Substitutions in a nanobody against a bacterial DNA-binding protein

The target was a DNA-binding protein from Pseudomonadota: MKKYTELDRIIMEKIGVTPIPFHLLFSHDDIPAECKKIAMKEGKSEPFRILDRRLQALRKAGNIRSTSKGWVRT

The starting nanobody was: QVQLQESGGGLVQAGGSLRLSCTTSGFTSDNYALSWFRQAPGEEREFVGRIFAAGGNTRYADSVKGRFTISRDNAKNTFYLQMNSLKTEDTAVYYCAAYQFGLDLDYWGQGTQVTVSS

In silico complex, binder last:
Amino acid sequence: MKKYTELDRIIMEKIGVTPIPFHLLFSHDDIPAECKKIAMKEGKSEPFRILDRRLQALRKAGNIRSTSKGWVRT
Amino acid sequence: QVQLQESGGGLVQAGGSLRLSCTTSGFTSDNYALSWFRQAPGEEREFVGRIFAAGGNTRYADSVKGRFTISRDNAKNTFYLQMNSLKTEDTAVYYCAAYQFGLDLDYWGQGTQVTVSS
Repeated sequence: MKKYTELDRIIMEKIGVTPIPFHLLFSHDDIPAECKKIAMKEGKSEPFRILDRRLQALRKAGNIRSTSKGWVRT
Repeated sequence: QVQLQESGGGLVQAGGSLRLSCTTSGFTSDNYALSWFRQAPGEEREFVGRIFAAGGNTRYADSVKGRFTISRDNAKNTFYLQMNSLKTEDTAVYYCAAYQFGLDLDYWGQGTQVTVSS
């Protein structure tokens, strides 16, 4: 199982048709907790960078898109 | 151009307080994190804390929790690092840095020296 599978699943559960900005995604307990686990494994100091990286990957894969008001499902 | 300028460093006695400022310009939105780092001579740069420009969520290194506080004055495009109960091990050059979400770009100020004497 890929190490980002659970985080990506949680992200996709929270992004819908209503835009949600980065800081509100990071305000849910489950996203910061999963980002912290991954950051510790990778030796990164800031869990929020993990979230940003996964959002970019999900966007490049065509699952979500960025708007001025936040992230939405494609 | 995003620009960051630190100020407020200086000499302070142990147990004292100091407030650093980071004045920002060139951001087109609040979609970024503002962090403070410090570096003592001969050491690697150390994370101190950060604040999200939108929403104000903060995180601090364990070594400064309860003593340092990050805040923002939106009217002045300025972030603050309030440092209380200072110790000699807090002596370092302090940097503010910004990370724009989605752009994978870090911007850094030039740094301001904080010296804590016993």

The site was largely helical, with the target's F22, H23, F26 and F48 offering rings and its E46, R49 and D52 offering charges. The nanobody met it mainly through the CDR2 and CDR3 loops. All structures and binding outcomes here were computed rather than measured. Each variant was compared with its parent, the best design so far, and numbering is sequential along each chain, not by an antibody scheme.

The first variant changed F to D at position 52 in CDR2 and was strongly disfavored by the calculation. The phenylalanine had rested against the target's H23, F26 and F48, and the variant could not be placed reliably. A small, charged side chain probably suits this aromatic patch poorly.

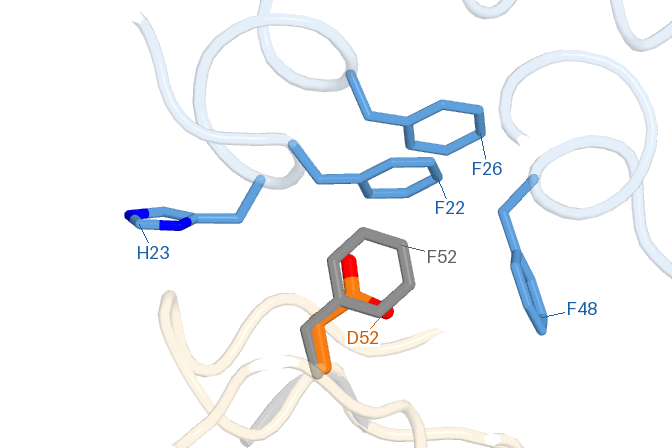
F to D at position 52 on the parent's pose, with the old side chain gray, the new one orange and target F22, H23, F26 and F48 blue. Only one of the repeated predictions is pictured each time, with dashes for its possible hydrogen bonds; the text counts only contacts that most of the models share.

A to R at position 54, also in CDR2, was predicted to be very damaging. Alanine had sat against the target's H23, whereas arginine gave no dependable binding mode, perhaps for lack of room.

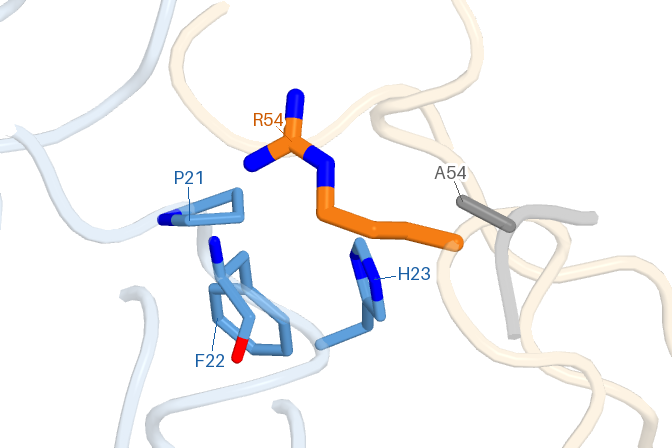
A to R at position 54 on the parent's pose, near target P21, F22 and H23.

With A to Y at position 54, the nanobody was much less likely to bind, by the model. Its placement was again uncertain. Similar results for a charged and an aromatic residue suggested that size was the problem beside the target's H23.

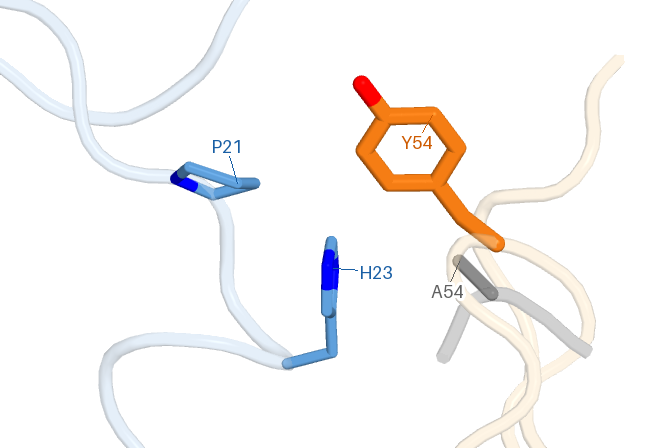
A to Y at position 54, with target P21 and H23.

In CDR3, F to P at position 101 was inferior by the score. Proline still met the target's F22 but no longer its F48, and the binder's F52 lost contact with target H23. Proline's compact ring was probably too short to reach both phenylalanines.

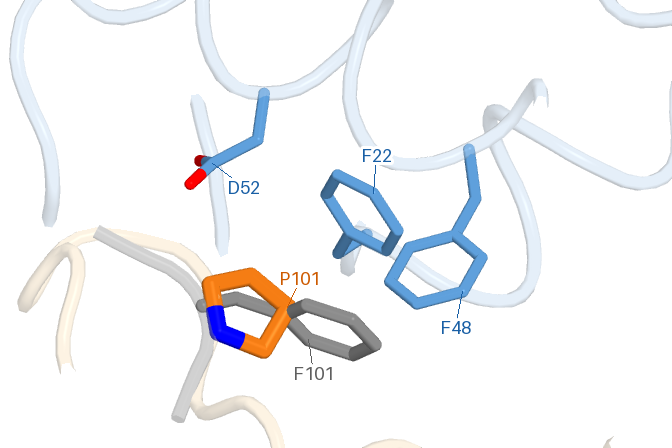
F to P at position 101, with target F22, F48 and D52.

Pairing F to R at position 52 with R to K at position 59 in CDR2 was heavily disfavored by the calculation. The binder's R59 had hydrogen-bonded to the backbone of target S45 and formed a salt bridge with target E46. Lysine keeps the charge with fewer hydrogen-bonding options, and the ring at 52 was gone too. No convincing complex emerged, and the two effects could not be separated.

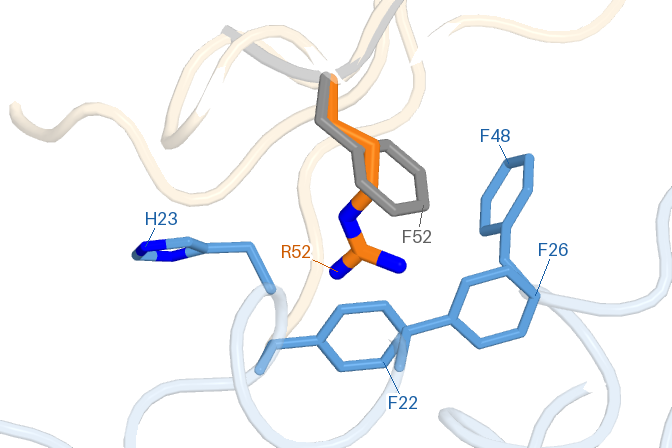
F to R at position 52 on the parent's pose, near target F22, H23, F26 and F48.

S to N at position 29 in CDR1, together with D to Q at position 104 in CDR3, was predicted to be advantageous. Position 29 made no lasting contact either way. Unlike the aspartate, Q104 grazed the target's D52, R53 and Q56, while the binder's R50 lost its contact and salt bridge with target E46. Removing a negative charge near target D52 may have helped, though neither substitution was tested alone. This variant became the parent.

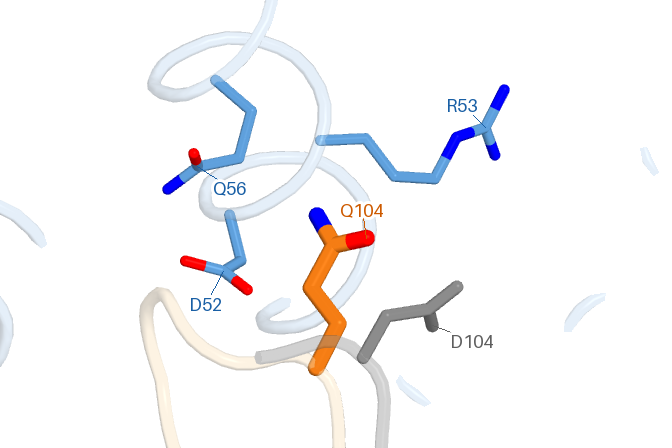
D to Q at position 104, with target D52, R53 and Q56.

G to H at position 102 in CDR3 was far inferior by the score. The glycine backbone had hydrogen-bonded to the target's D52. The variant had no trustworthy placement, so its contacts could not explain the result.

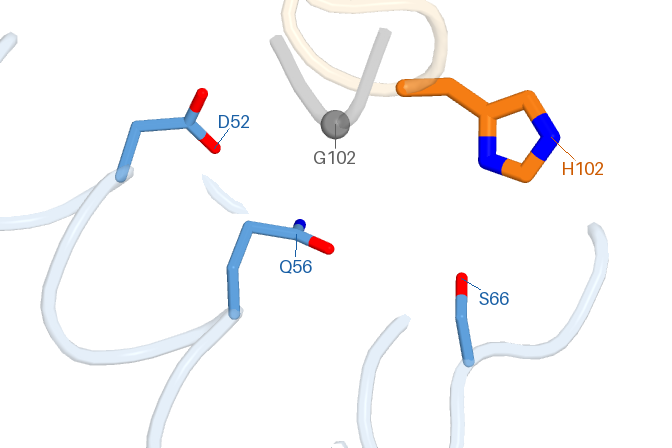
G to H at position 102 on the parent's pose, near target D52, Q56 and S66.

The calculation favored R to E at position 50 in CDR2. Both side chains lay against the target's F48, but glutamate put a like charge near target E46, normally a cost. Elsewhere, the binder's F47, F52 and R59 gained contacts with the target's S45, F22 and P47, respectively. The shorter side chain may have let the surfaces settle closer. E50 was carried forward.

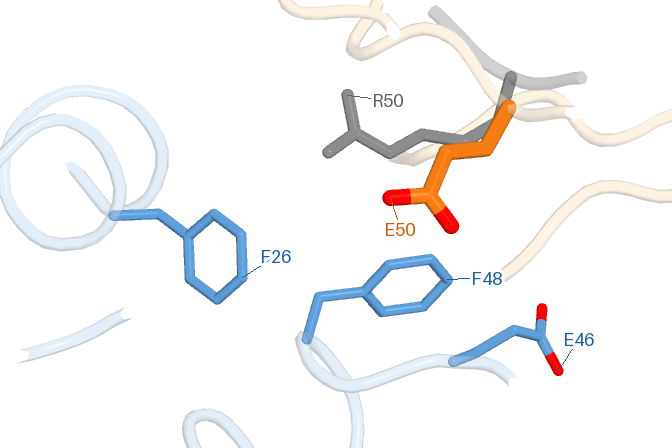
R to E at position 50, with target F26, E46 and F48.

Combining F to Y at position 101 with G to A at position 102 was predicted to be very damaging. Alanine kept the backbone hydrogen bond to the target's D52, while tyrosine touched target F22 and D52 instead of F22 and F48. Losing F48 may have mattered, but neither substitution was isolated.

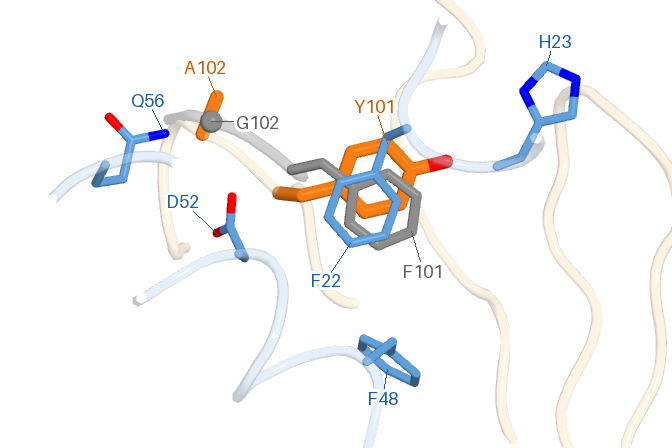
F to Y at position 101 and G to A at position 102, with target F22, F48 and D52.

G to R at position 55 in CDR2 left the nanobody much less likely to bind, by the model. Glycine had only brushed the target's H23, whereas arginine lay against target H23 and L24 and hydrogen-bonded to S27. These added contacts did not explain the outcome. The loop may need glycine's backbone freedom.

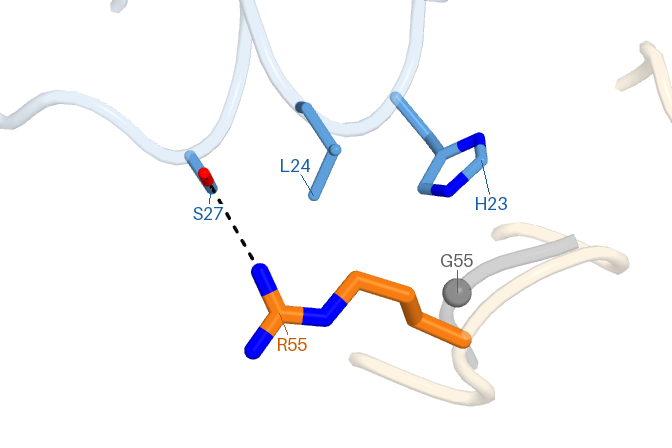
G to R at position 55, with target H23, L24 and S27.

A CDR3 variant with Y to F at position 99 and D to Y at position 106 was far inferior by the score. Y99 had lain against the target's F48, R49 and D52, hydrogen-bonding to the last, and D106 had formed a salt bridge with target R49. The nanobody now sat differently, with F99 against target H23 and Y106 against target H23, F26 and S27, bonded to the H23 backbone. The lost polar groups had probably helped set its orientation.

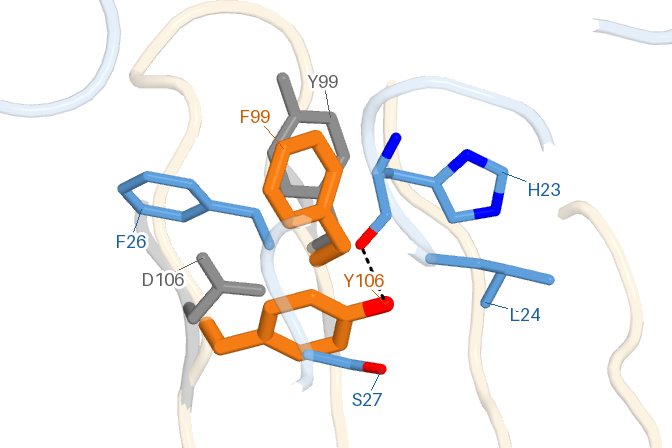
Y to F at position 99 and D to Y at position 106, with the parent overlaid on the new pose near target H23, F26 and S27.

The calculation strongly disfavored E to R at position 50 combined with Y to Q at position 99. No reliable complex was found. The pair undid an earlier gain and removed a ring from beside the target's F48, and either could have contributed.

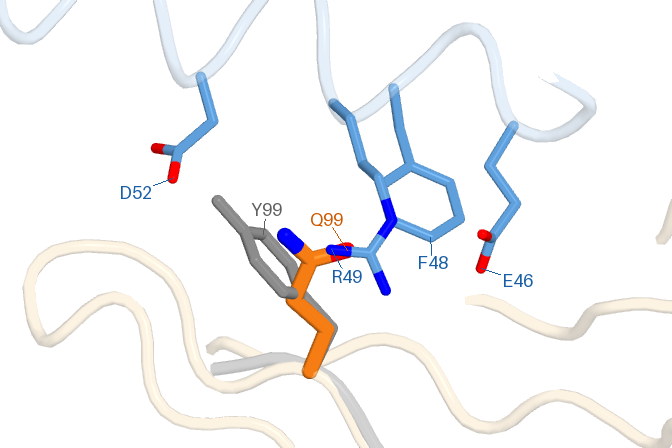
Y to Q at position 99 on the parent's pose, near target F48, R49 and D52.

G to S at position 102 with D to F at position 106 was predicted to be highly damaging. The binding mode was unresolved. Serine could in principle keep the backbone bond to the target's D52, and phenylalanine cannot form a salt bridge with target R49, but their separate effects remained unknown.

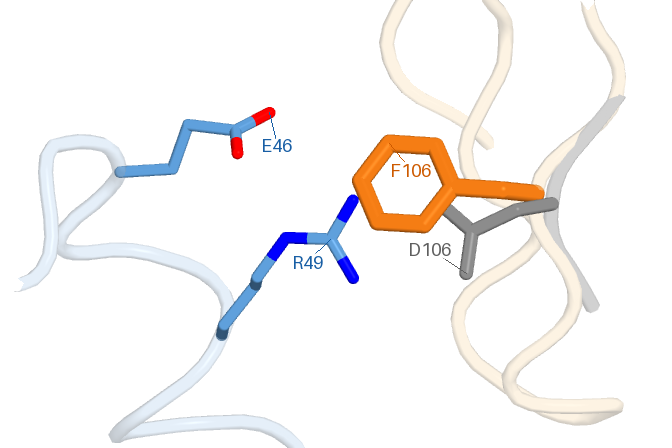
D to F at position 106 on the parent's pose, near target E46 and R49.

After N to D at position 31 in CDR1 and Y to W at position 99, the nanobody was much less likely to bind, by the model. Position 31 still skimmed the target's F22. Tryptophan kept the contacts with target F48 and R49 and the hydrogen bond to target D52, but no longer nestled against that aspartate, which the binder's F101 and Q104 now engaged. The larger ring may have shifted CDR3, although the new charge could also have mattered.

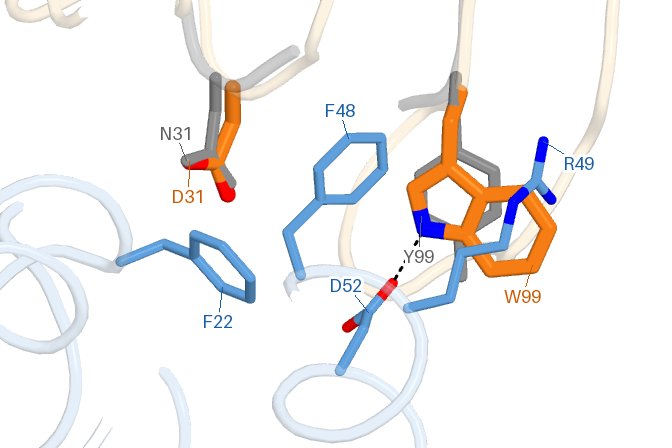
Y to W at position 99 and N to D at position 31, with target F22, F48, R49 and D52.

N to L at position 29 plus N to S at position 57 in CDR2 was inferior by the score. Position 29 stayed off the target, and serine lost asparagine's light touch on target H23 and S27. Such faint contacts offered little explanation.

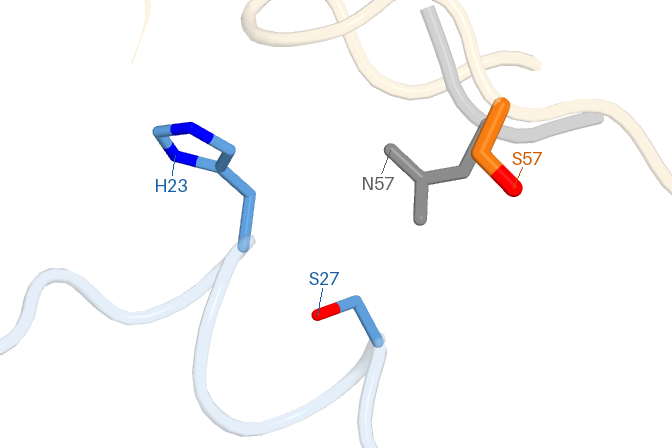
N to S at position 57, with target H23 and S27.

F to Q at position 52 alongside D to Y at position 106 was sharply disfavored by the calculation. The nanobody could not be positioned with confidence, plausibly because it lacked both the ring facing the target's aromatic patch and the charge facing target R49.

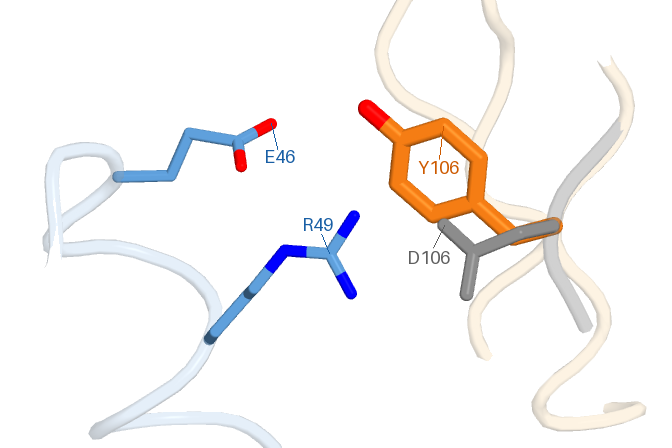
D to Y at position 106 on the parent's pose, near target E46 and R49.

Y to D at position 99 was predicted to be severely damaging. No credible complex remained. Aspartate lacks the ring that had met the target's F48 and R49, and would probably repel target D52, tyrosine's hydrogen-bond partner.

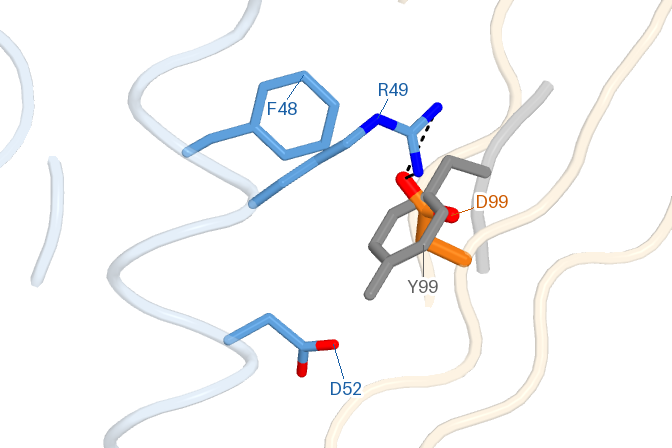
Y to D at position 99 on the parent's pose, near target F48, R49 and D52.

G to H at position 102, made on the current parent, was superior by the score. Histidine kept the backbone hydrogen bond to the target's D52, bonded to target Q56 through both backbone and side chain, and leaned on target S66 and W71. This variant differed from the earlier histidine variant only in having E rather than R at position 50, which may have seated the nanobody so that the ring could fit. A substitution's value can thus depend on its background. H102 was kept.

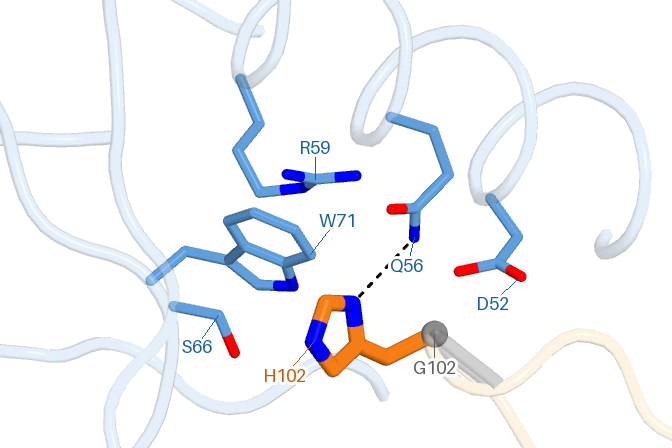
G to H at position 102, with target D52, Q56, S66 and W71.

F to M at position 101 made the nanobody less likely to bind, by the model. Methionine held on to the target's F22 but traded target F48 for D52. The binder's Q104 also lost its contact with target Q56, and its E50 came near the like-charged target E46. As with proline and tyrosine, the missing F48 contact was a plausible cause.

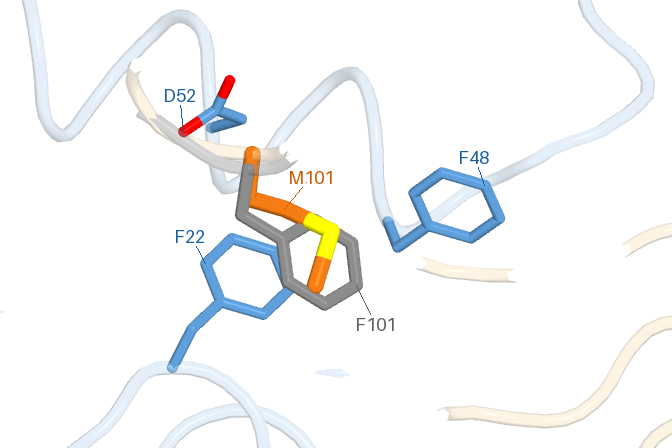
F to M at position 101, with target F22, F48 and D52.

The best design carried S to N at position 29, R to E at position 50, G to H at position 102 and D to Q at position 104. It was far superior to the start by the score, with a confidently predicted interface.

Its sequence was: QVQLQESGGGLVQAGGSLRLSCTTSGFTNDNYALSWFRQAPGEEREFVGEIFAAGGNTRYADSVKGRFTISRDNAKNTFYLQMNSLKTEDTAVYYCAAYQFHLQLDYWGQGTQVTVSS

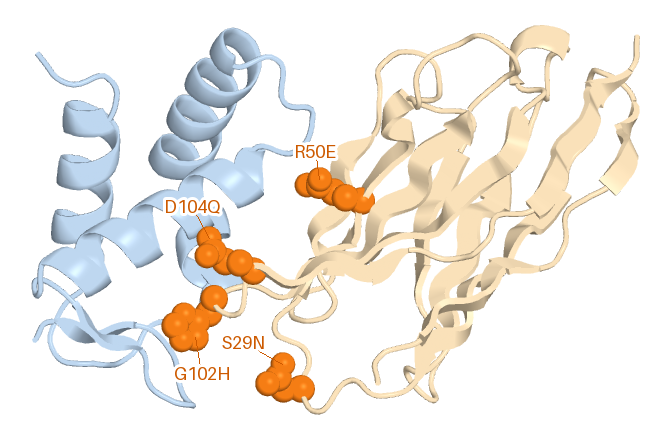
The final complex, with the target pale blue, the binder pale orange and the substituted side chains as orange spheres.

Against this target, the predictions favored an aromatic core in the binder: F52 on the patch around target F26, F101 spanning target F22 and F48, and Y99 lying against target F48 while hydrogen-bonding to target D52. Around it they favored E50, H102 reaching target Q56 when E50 was present, and small residues at 54 and 55. Neutral Q104, acidic D106 opposite target R49, and R59 at the backbone of target S45 also belonged to the preferred interface, though they were only tested in paired substitutions. The predictions argued against replacing the core rings, even with similar residues, and against adding bulk beside the target's H23.